# Binder edits against a DUF721 domain-containing protein from Bacteroidota

Target sequence, possibly one domain of the protein: MKSKPPKRSQKRRNFYGKANRDSLQPLGSAIDNFLKVNSMHSKMDEVEVILAWKEVFGDVINKKTRHLKLNPDGSLVATLNSGPLKEEFSLNKEKIVKMINDHLGRDVLLSVRIR

Starting minibinder sequence: SPLFESFEEFLEALREAAEDLRGRDRIAFAYFIAMVERNIESFLRSRQGREFMAEFGLSPEEVREFVREGERILERRGFSRAFEMIRRYVAEAQ

This is the structural model for those sequences.
């Protein structure tokens, strides 16, 4: 007699996923293809990283963050306007990479440079 | 045949699906809306634009309204500041 393992319901997905309105999955596919043809995926990565930085580090650090630039090679250049913060972040580059990538759920950053 | 019986049905489905829009998918949606908005006439005349309209049973005017509804969705979802950043990136890429 074969017993069935317990199954938990999956959460609803956004309209790119199967669980949300199956008829709108073609919209998600059309959007992804459009962005691929127009070479916008690297620009999306930068926005995603900028938003992750804001969420991970909070208001105090973000007020001291002057500029963020994600290079095509996966390096993030963070320009900070606080000397003590520059020192602390420069000593913790690998931790910063991990914190951002863990927040994103994928490895977008390879390195970070503090300026 | 089109995926929806009416534009109203399409918009209602879009609004419901957008309730769960987050992370990279929300960014992708925002880029699409910004790029189509900026180049709407070029999009509507393009092969991609014509295929889009056929897939969803949309007229050119309904595509324009879809773009406007996309903007409202992004605003209601608290994405207005990020959307403005994306618009700037799109404008600079021109």
């Amino acid at each position: 007699m074969k017993s069935k393992p317990p199954k938990r319901s999956q959460k609803r997905r956004n309209f790119y996923g199967k669980a949300n309105r199956d008829s709108l999955q073609p919209l998600g596919s059309a959007i992804d293809n459009f962005l691929k043809v127009n070479s916008m995926h690297s620009k999306m990565d930068e926005v995603e990283v900028i938003l992750a930085w804001k969420e991970v580090f909070g208001d105090v650090i973000n007020k001291k963050t002057r500029h963020l630039k994600l290079n095509p090679d996966g390096s993030l250049v963070a320009t900070l306007n606080s000397g003590p913060l520059k020192e602390e972040f420069s000593l913790n580059k690998e931790k910063i990479v991990k914190m951002i990538n863990d927040h994103l759920g994928r490895d977008v950053l390879l390195s970070v440079r503090i300026r | 045949s089109p995926l929806f019986e009416s534009f109203e049905e399409f918009l209602e489905a879009l609004r419901e699906a957008a309730e769960d829009l987050r992370g990279r998918d929300r960014i992708a949606f925002a880029y699409f809306i910004a790029m189509v908005e900026r180049n709407i006439e070029s999009f509507l005349r393009s092969r991609q634009g014509r295929e889009f309209m056929a897939e969803f049973g949309l007229s050119p005017e309904e595509v324009r309204e879809f773009v406007r509804e996309g903007e409202r969705i992004l605003e209601r979802r608290g994405f207005s500041r990020a959307f403005e950043m994306i618009r700037r990136y799109v404008a600079e890429a021109q």

The site lay mainly on the target's helices from Ser23 to Leu51, where hydrophobic side chains ran toward the acidic Asp45, Glu46 and Glu48. All structures and binding effects described here were computed, and none were measured. Each candidate was built from and compared with the parent sequence, meaning the best design up to that point.

## Asp25 to Glu

Changing binder Asp25 to Glu left predicted binding essentially unchanged. Both acidic side chains rested against target Tyr16 from helix 2. Elsewhere, the binder gained contacts with target Asn14 and Val37 but lost the salt bridge from its Glu16 to target Arg21. The edit was not kept.

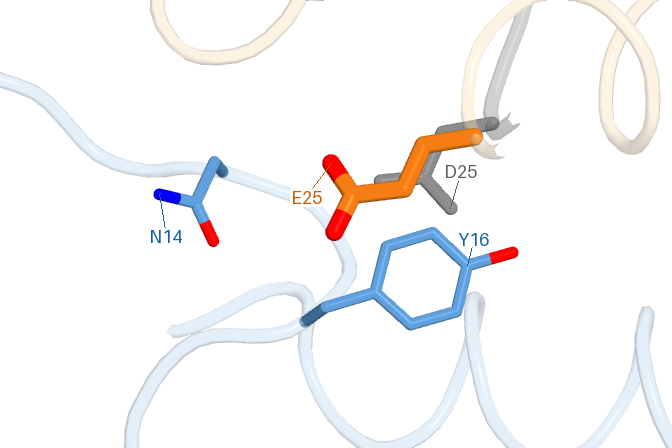
Binder Asp25 to Glu near target Asn14 and Tyr16, with the old side chain in gray, the new one in orange and target residues in blue. In every panel, a dashed line is a polar contact in that particular model; some don't hold up in repeat predictions, and the text doesn't count them.

## Arg24 to Ile

The Arg24 to Ile edit was strongly disfavored by the calculation. In binder helix 2, arginine had lain against target Met44 and formed salt bridges with Asp45 and Glu48, despite the nearby positive charge of target Arg106. The candidate could not be placed reliably, plausibly because a short, uncharged side chain cannot pair with those acids. Arg24 stayed.

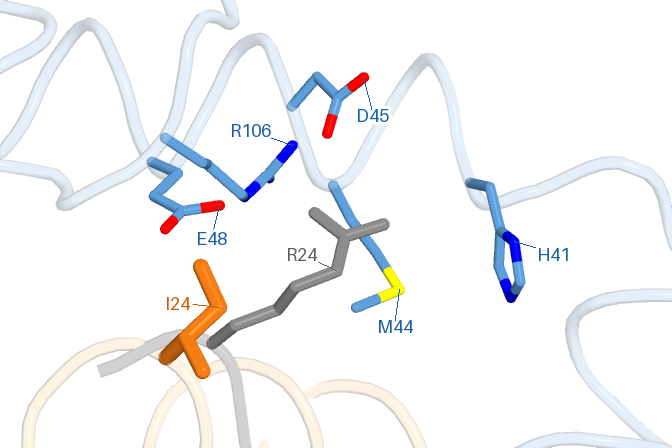
Arg24 to Ile, overlaid on the earlier pose, with target His41, Met44, Asp45, Glu48 and Arg106.

## Tyr89 to Lys

Replacing Tyr89 with Lys was predicted to strengthen binding. At this position in binder helix 6, a hydrogen bond to target Glu46 became a salt bridge, while contact with Val47 persisted. Lysine's hydrocarbon stem and charged tip appeared to suit these adjacent nonpolar and acidic residues. Although the binder's Glu16 lost its salt bridge to target Arg21, this candidate became the parent sequence.

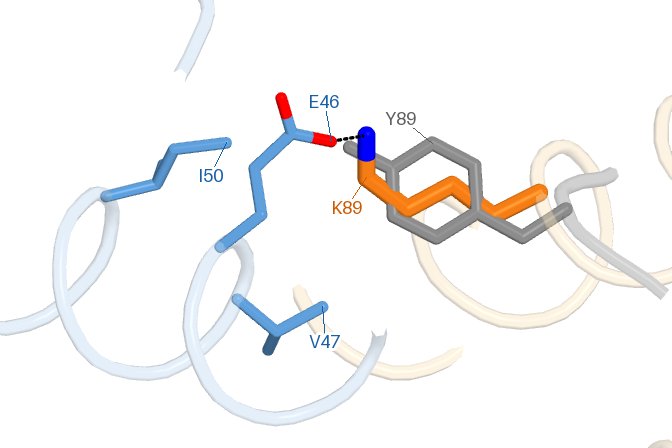
Tyr89 to Lys beside target Glu46, Val47 and Ile50.

## Tyr31 to Phe

Computed binding went down sharply when Tyr31 became Phe. The tyrosine, in binder helix 2, had nestled among target Met40, Lys43, Met44 and Val47, and the candidate gave no dependable pose. Only a hydroxyl was removed, and it made no steady hydrogen bond to the target in the parent sequence, so the contacts did not explain the loss. The candidate was dropped.

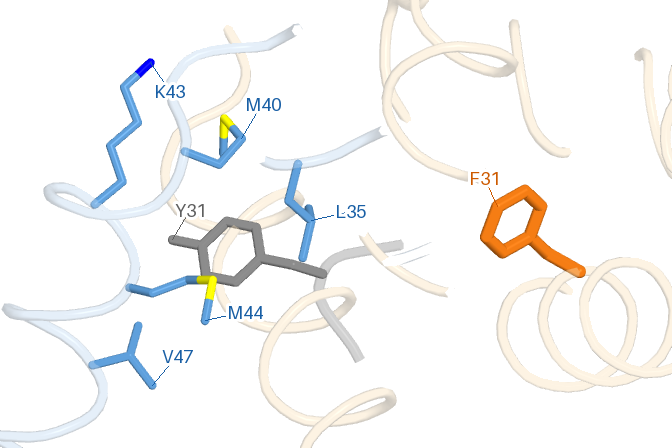
Tyr31 to Phe, overlaid on the earlier pose, with target Leu35, Met40, Lys43, Met44 and Val47.

## Tyr31 to Phe and Pro60 to Glu

Combining Tyr31 to Phe with Pro60 to Glu also greatly reduced predicted binding, and the complex again remained uncertain. Pro60, in binder helix 5, had no consistent contact with the target. Glutamate there evidently did not offset the loss seen with Phe31 alone, and neither edit was retained.

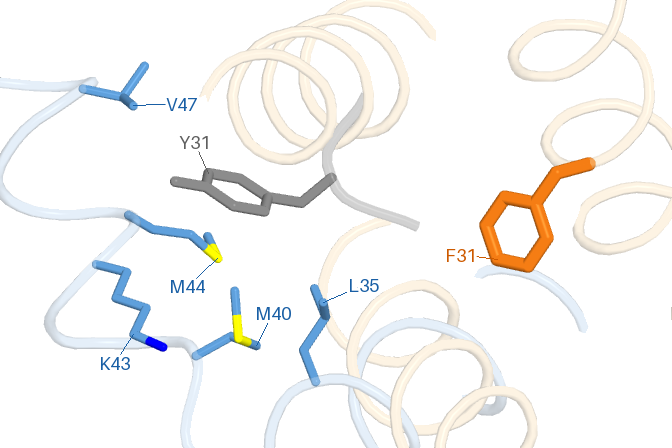
Tyr31 to Phe from the double edit, superposed on the earlier pose near target Leu35, Met40, Lys43, Met44 and Val47.

## Glu16 to Asn and Lys89 to Arg

Glu16 to Asn together with Lys89 to Arg was predicted to be tolerated, with no clear gain. Arginine preserved the salt bridge to target Glu46 and the contact with Val47, suggesting that either long, basic side chain could serve. In binder helix 1, Glu16 had only grazed target Arg12 and Arg13, and Asn16 grazed Arg12. The parent sequence stood.

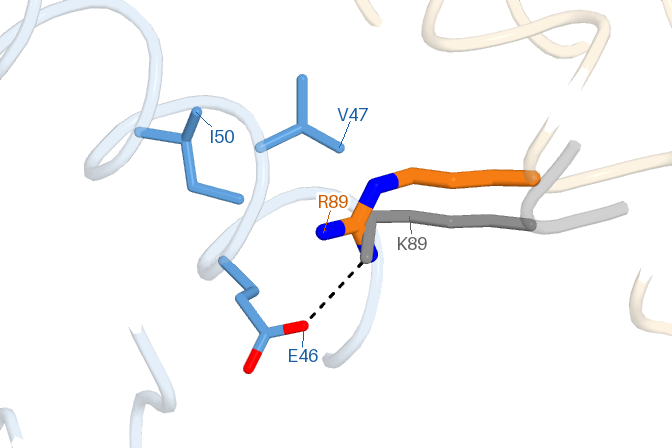
Lys89 to Arg beside target Glu46, Val47 and Ile50.

## Glu5 to Asp

Predicted binding was about the same after Glu5 was shortened to Asp. Neither residue, in the binder's N-terminal loop, engaged the target steadily, and the negative charge was conserved. The edit was not carried forward.

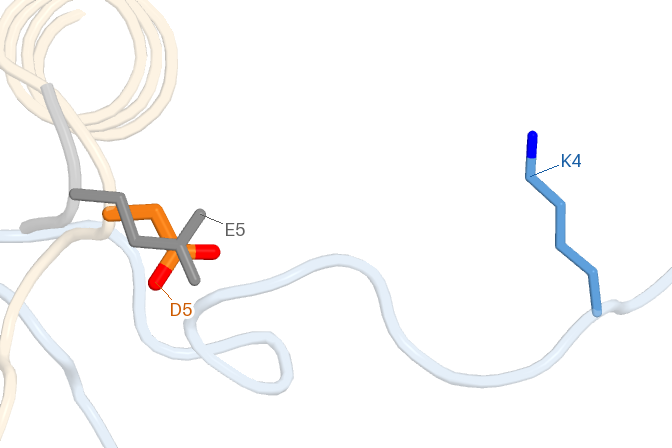
Glu5 to Asp, shown with target Lys4.

## Ala13 to Ile and Ile27 to Tyr

The pairing of Ala13 to Ile with Ile27 to Tyr was predicted to be highly damaging. Position 13, in binder helix 1, touched target Leu24 with either side chain. In helix 2, Ile27 had fitted against target Met44, Val47, Glu48 and Leu51, whereas tyrosine retained only Glu48 and Leu51. Binder Arg24 and Phe79 also lost packing, although Tyr31 gained a hydrogen bond to the backbone of target Lys43. The bulky ring may have fitted poorly, but the edits were not separated. Both were discarded.

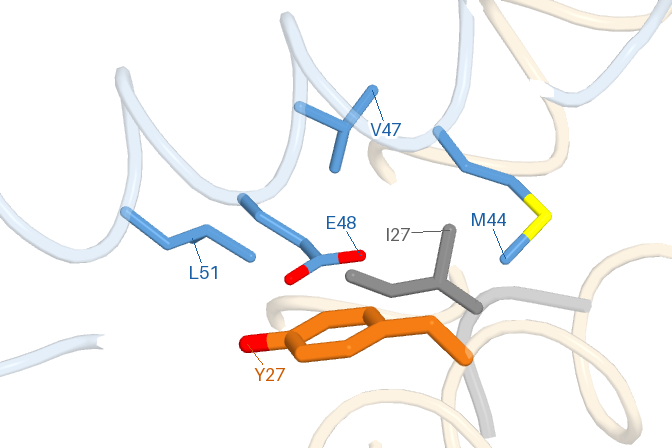
Ile27 to Tyr among target Met44, Val47, Glu48 and Leu51.

## Lys89 to Ile

Substituting Ile for Lys89 was predicted to weaken binding. The salt bridge to target Glu46 disappeared, and isoleucine merely brushed Lys43 and Val47. Binder Arg24 also lost a hydrogen bond to target His41, and binder Met35 lost contact with Met40. Position 89 seemed to need both reach and a polar tip, and lysine remained.

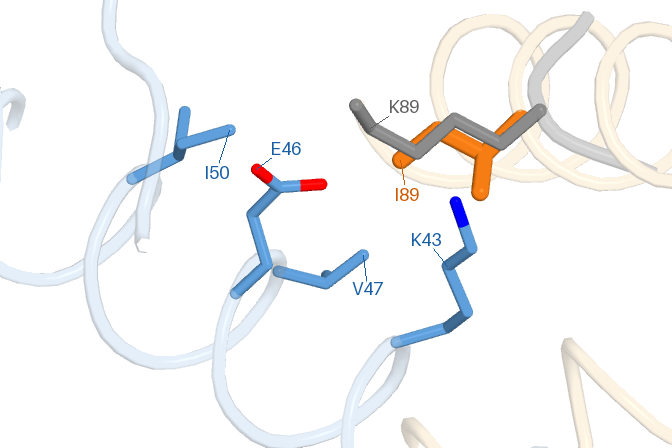
Lys89 to Ile near target Lys43, Glu46, Val47 and Ile50.

## Leu14 to Phe and Arg24 to Val

With Leu14 changed to Phe and Arg24 to Val, computed binding fell steeply and the binder shifted on the target. Valine touched target Glu48 but gave up the salt bridges, the His41 hydrogen bond and the Met44 contact. Position 14, in binder helix 1, met the target only lightly before and after. The loss echoed that with Ile24, though Phe14 may have contributed. Neither edit was adopted.

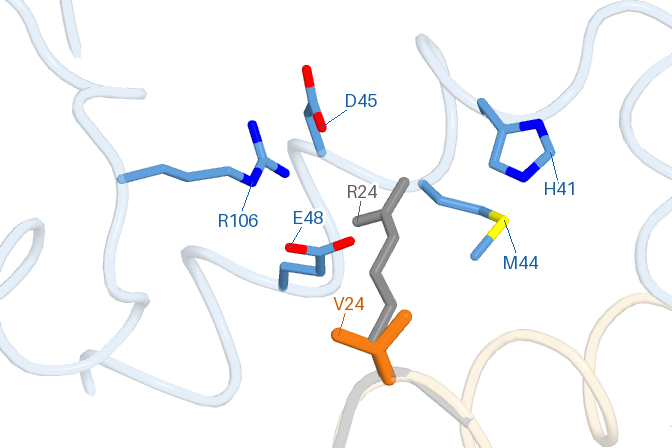
Arg24 to Val with target His41, Met44, Asp45, Glu48 and Arg106.

## Leu14 to Met

Leu14 to Met made little difference to predicted binding. Leucine had skimmed target Phe15, Leu24 and Leu27, while the more flexible methionine settled against Phe15. Binder Phe79 meanwhile lost contact with target Leu51, perhaps canceling any benefit. The parent sequence kept leucine.

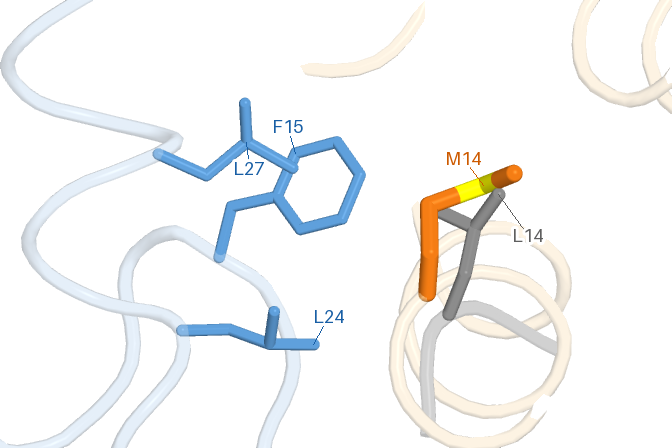
Leu14 to Met near target Phe15, Leu24 and Leu27.

## Leu3 to Glu and Glu19 to Arg

The calculation strongly disfavored Leu3 to Glu combined with Glu19 to Arg, and no trustworthy pose emerged. Leu3, in the binder's N-terminal loop, had rested on target Pro26, and Glu19 in helix 1 had formed a salt bridge with target Arg12. Putting charge on a nonpolar contact or setting arginine against arginine could each have been responsible. Both edits were left behind.

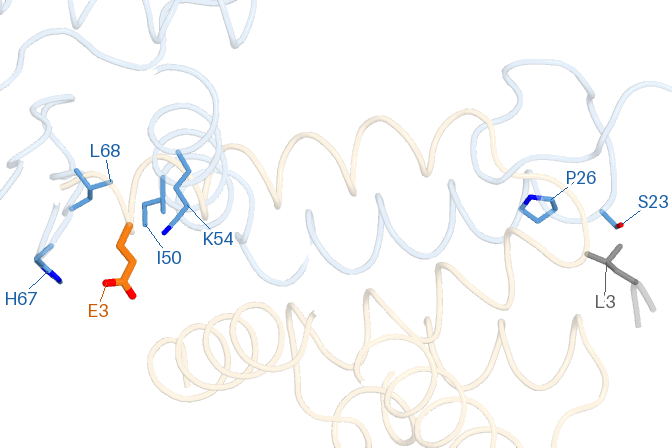
Leu3 to Glu, overlaid on the earlier pose, with target Ser23, Pro26, Ile50, Lys54, His67 and Leu68.

## Phe32 to Leu and Ala93 to Leu

Predicted binding was much reduced by Phe32 to Leu with Ala93 to Leu, and the binder's placement became uncertain. The Phe32 ring in helix 2 had covered target Ile31 and Phe34, while Ala93, at the end of helix 6, had scarcely reached target Lys43. Loss of aromatic packing was a plausible cause, but crowding from Leu93 could not be excluded. The candidate was set aside.

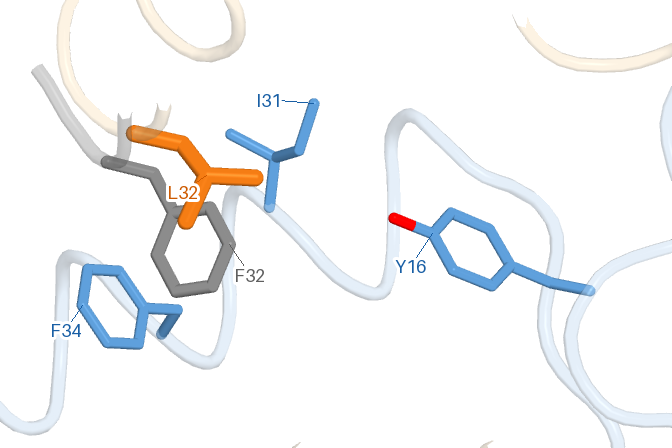
Phe32 to Leu with target Tyr16, Ile31 and Phe34.

## Ile27 to Met

Changing Ile27 to Met lowered computed binding. Methionine still met target Met44, Val47 and Glu48, but not Leu51. Binder Phe79 also lost Leu51, and Lys89 lost Val47. Together with the tyrosine candidate, this suggested that compact, branched isoleucine better matched the surface, and it was retained.

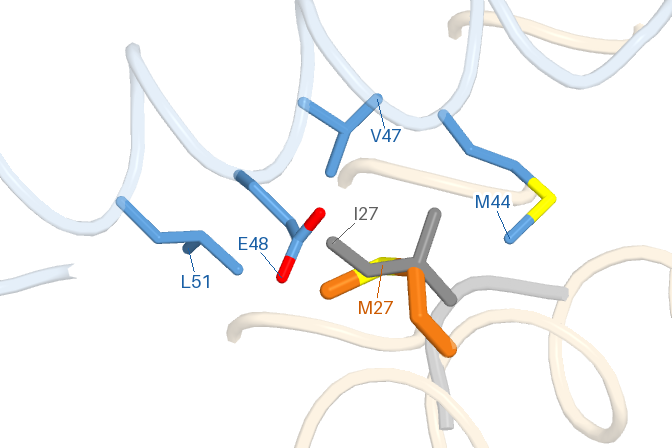
Ile27 to Met among target Met44, Val47, Glu48 and Leu51.

## Tyr31 to Phe and Glu55 to Gln

Tyr31 to Phe combined with Glu55 to Gln was predicted to be advantageous. Phe31 kept the tyrosine's contacts and added target Leu35. In binder helix 4, Glu55 had lightly touched target Pro26, and the neutral Gln55 brushed Ala30 as well. Binder Ala93 gained contact with target Lys43, while Arg24 lost its hydrogen bond to His41 and Ala28 lost contact with Met44.

Because Phe31 alone had been strongly disfavored in the same parent sequence, Gln55 made the difference in that background, although its slight contacts did not explain why. Gln55 was never tried alone. Both edits entered the parent sequence.

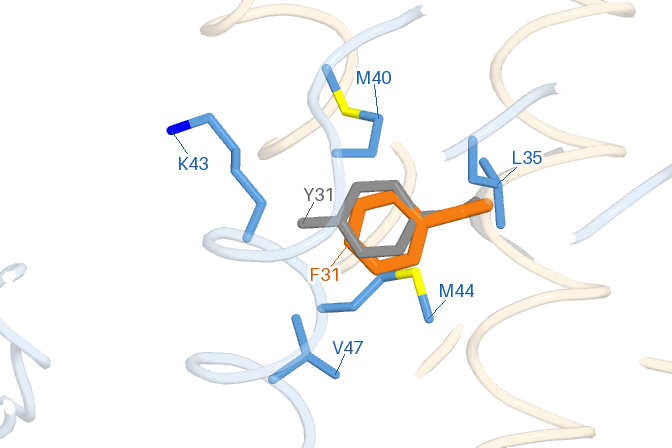
Tyr31 to Phe, in the candidate also carrying Gln55, among target Leu35, Met40, Lys43, Met44 and Val47.

## Phe66 to Tyr

Converting Phe66 to Tyr was predicted to weaken binding severely. The phenylalanine in binder helix 5 had lain against target Leu27, whereas tyrosine made no lasting target contact and the pose moved. The added hydroxyl may have been hard to accommodate in a nonpolar environment. Phe66 stayed.

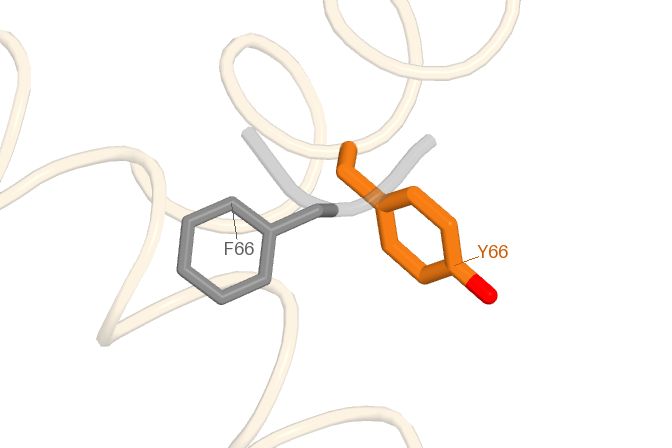
Phe66 to Tyr, with the old binder overlaid on the new pose and no target residue close enough to draw.

## Leu3 to Phe and Lys89 to Tyr

Leu3 to Phe with Lys89 to Tyr left computed binding about level. Leu3 had by then only grazed target Ser23, and phenylalanine grazed Ser23 and Pro26. Tyr89 replaced the salt bridge to target Glu46 with a hydrogen bond and lay along Lys43 and Val47. Lysine's earlier advantage over tyrosine may therefore have depended on the rest of the sequence. Neither edit was kept.

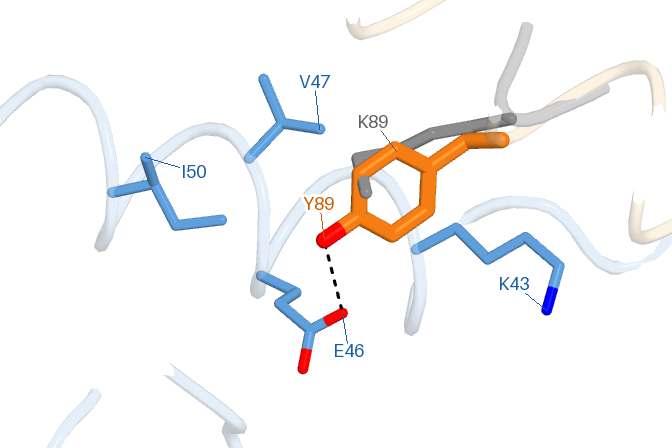
Lys89 to Tyr beside target Lys43, Glu46, Val47 and Ile50.

## The final design and the target's preferences

The best design carried Tyr31 to Phe, Glu55 to Gln and Tyr89 to Lys. It had a confidently modelled interface and much better predicted binding than the start.

Final sequence: SPLFESFEEFLEALREAAEDLRGRDRIAFAFFIAMVERNIESFLRSRQGREFMAQFGLSPEEVREFVREGERILERRGFSRAFEMIRRKVAEAQ

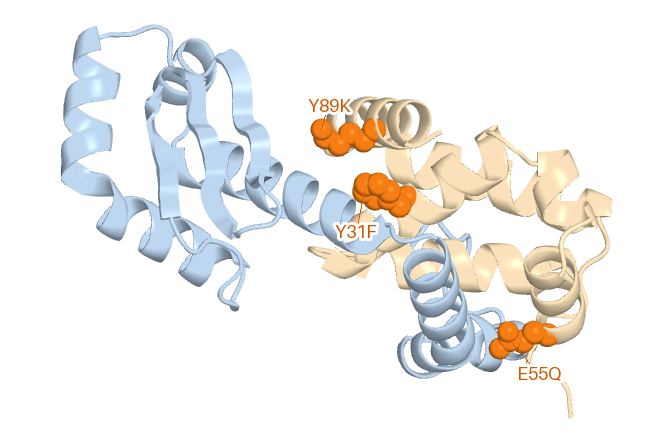
The final complex, with the target in pale blue, the binder in pale orange and side chains that differ from the start as orange spheres.

The predictions favored broad hydrophobic coverage of the target's helices. Binder Phe4, Phe10 and Leu14 covered target Leu24, while Phe52, Phe56 and Phe66 covered Leu27. Binder Phe32, Met35, Phe43 and Gln48 gathered around target Phe34, and Phe79, Ala82, Met85 and Ile86 lined Val47, Ile50 and Leu51. Many of these positions were never varied. Among those that were, the calculation preferred branched isoleucine at 27 and phenylalanine at 66. An aromatic ring at 31 occupied the patch around target Met40 and Met44, with phenylalanine favored only alongside Gln55.

At the target's acidic residues, the predictions favored long side chains with complementary tips: arginine at binder position 24 for Asp45 and Glu48, and lysine at 89 for Glu46, where arginine or tyrosine was tolerated in combination with other edits. They argued against short hydrophobic residues at 24 or 89, methionine at 27 and a hydroxyl at 66. Tyr27, Leu32, Leu93, Glu3 and Arg19 also warranted caution, although each was disfavored only as part of a pair.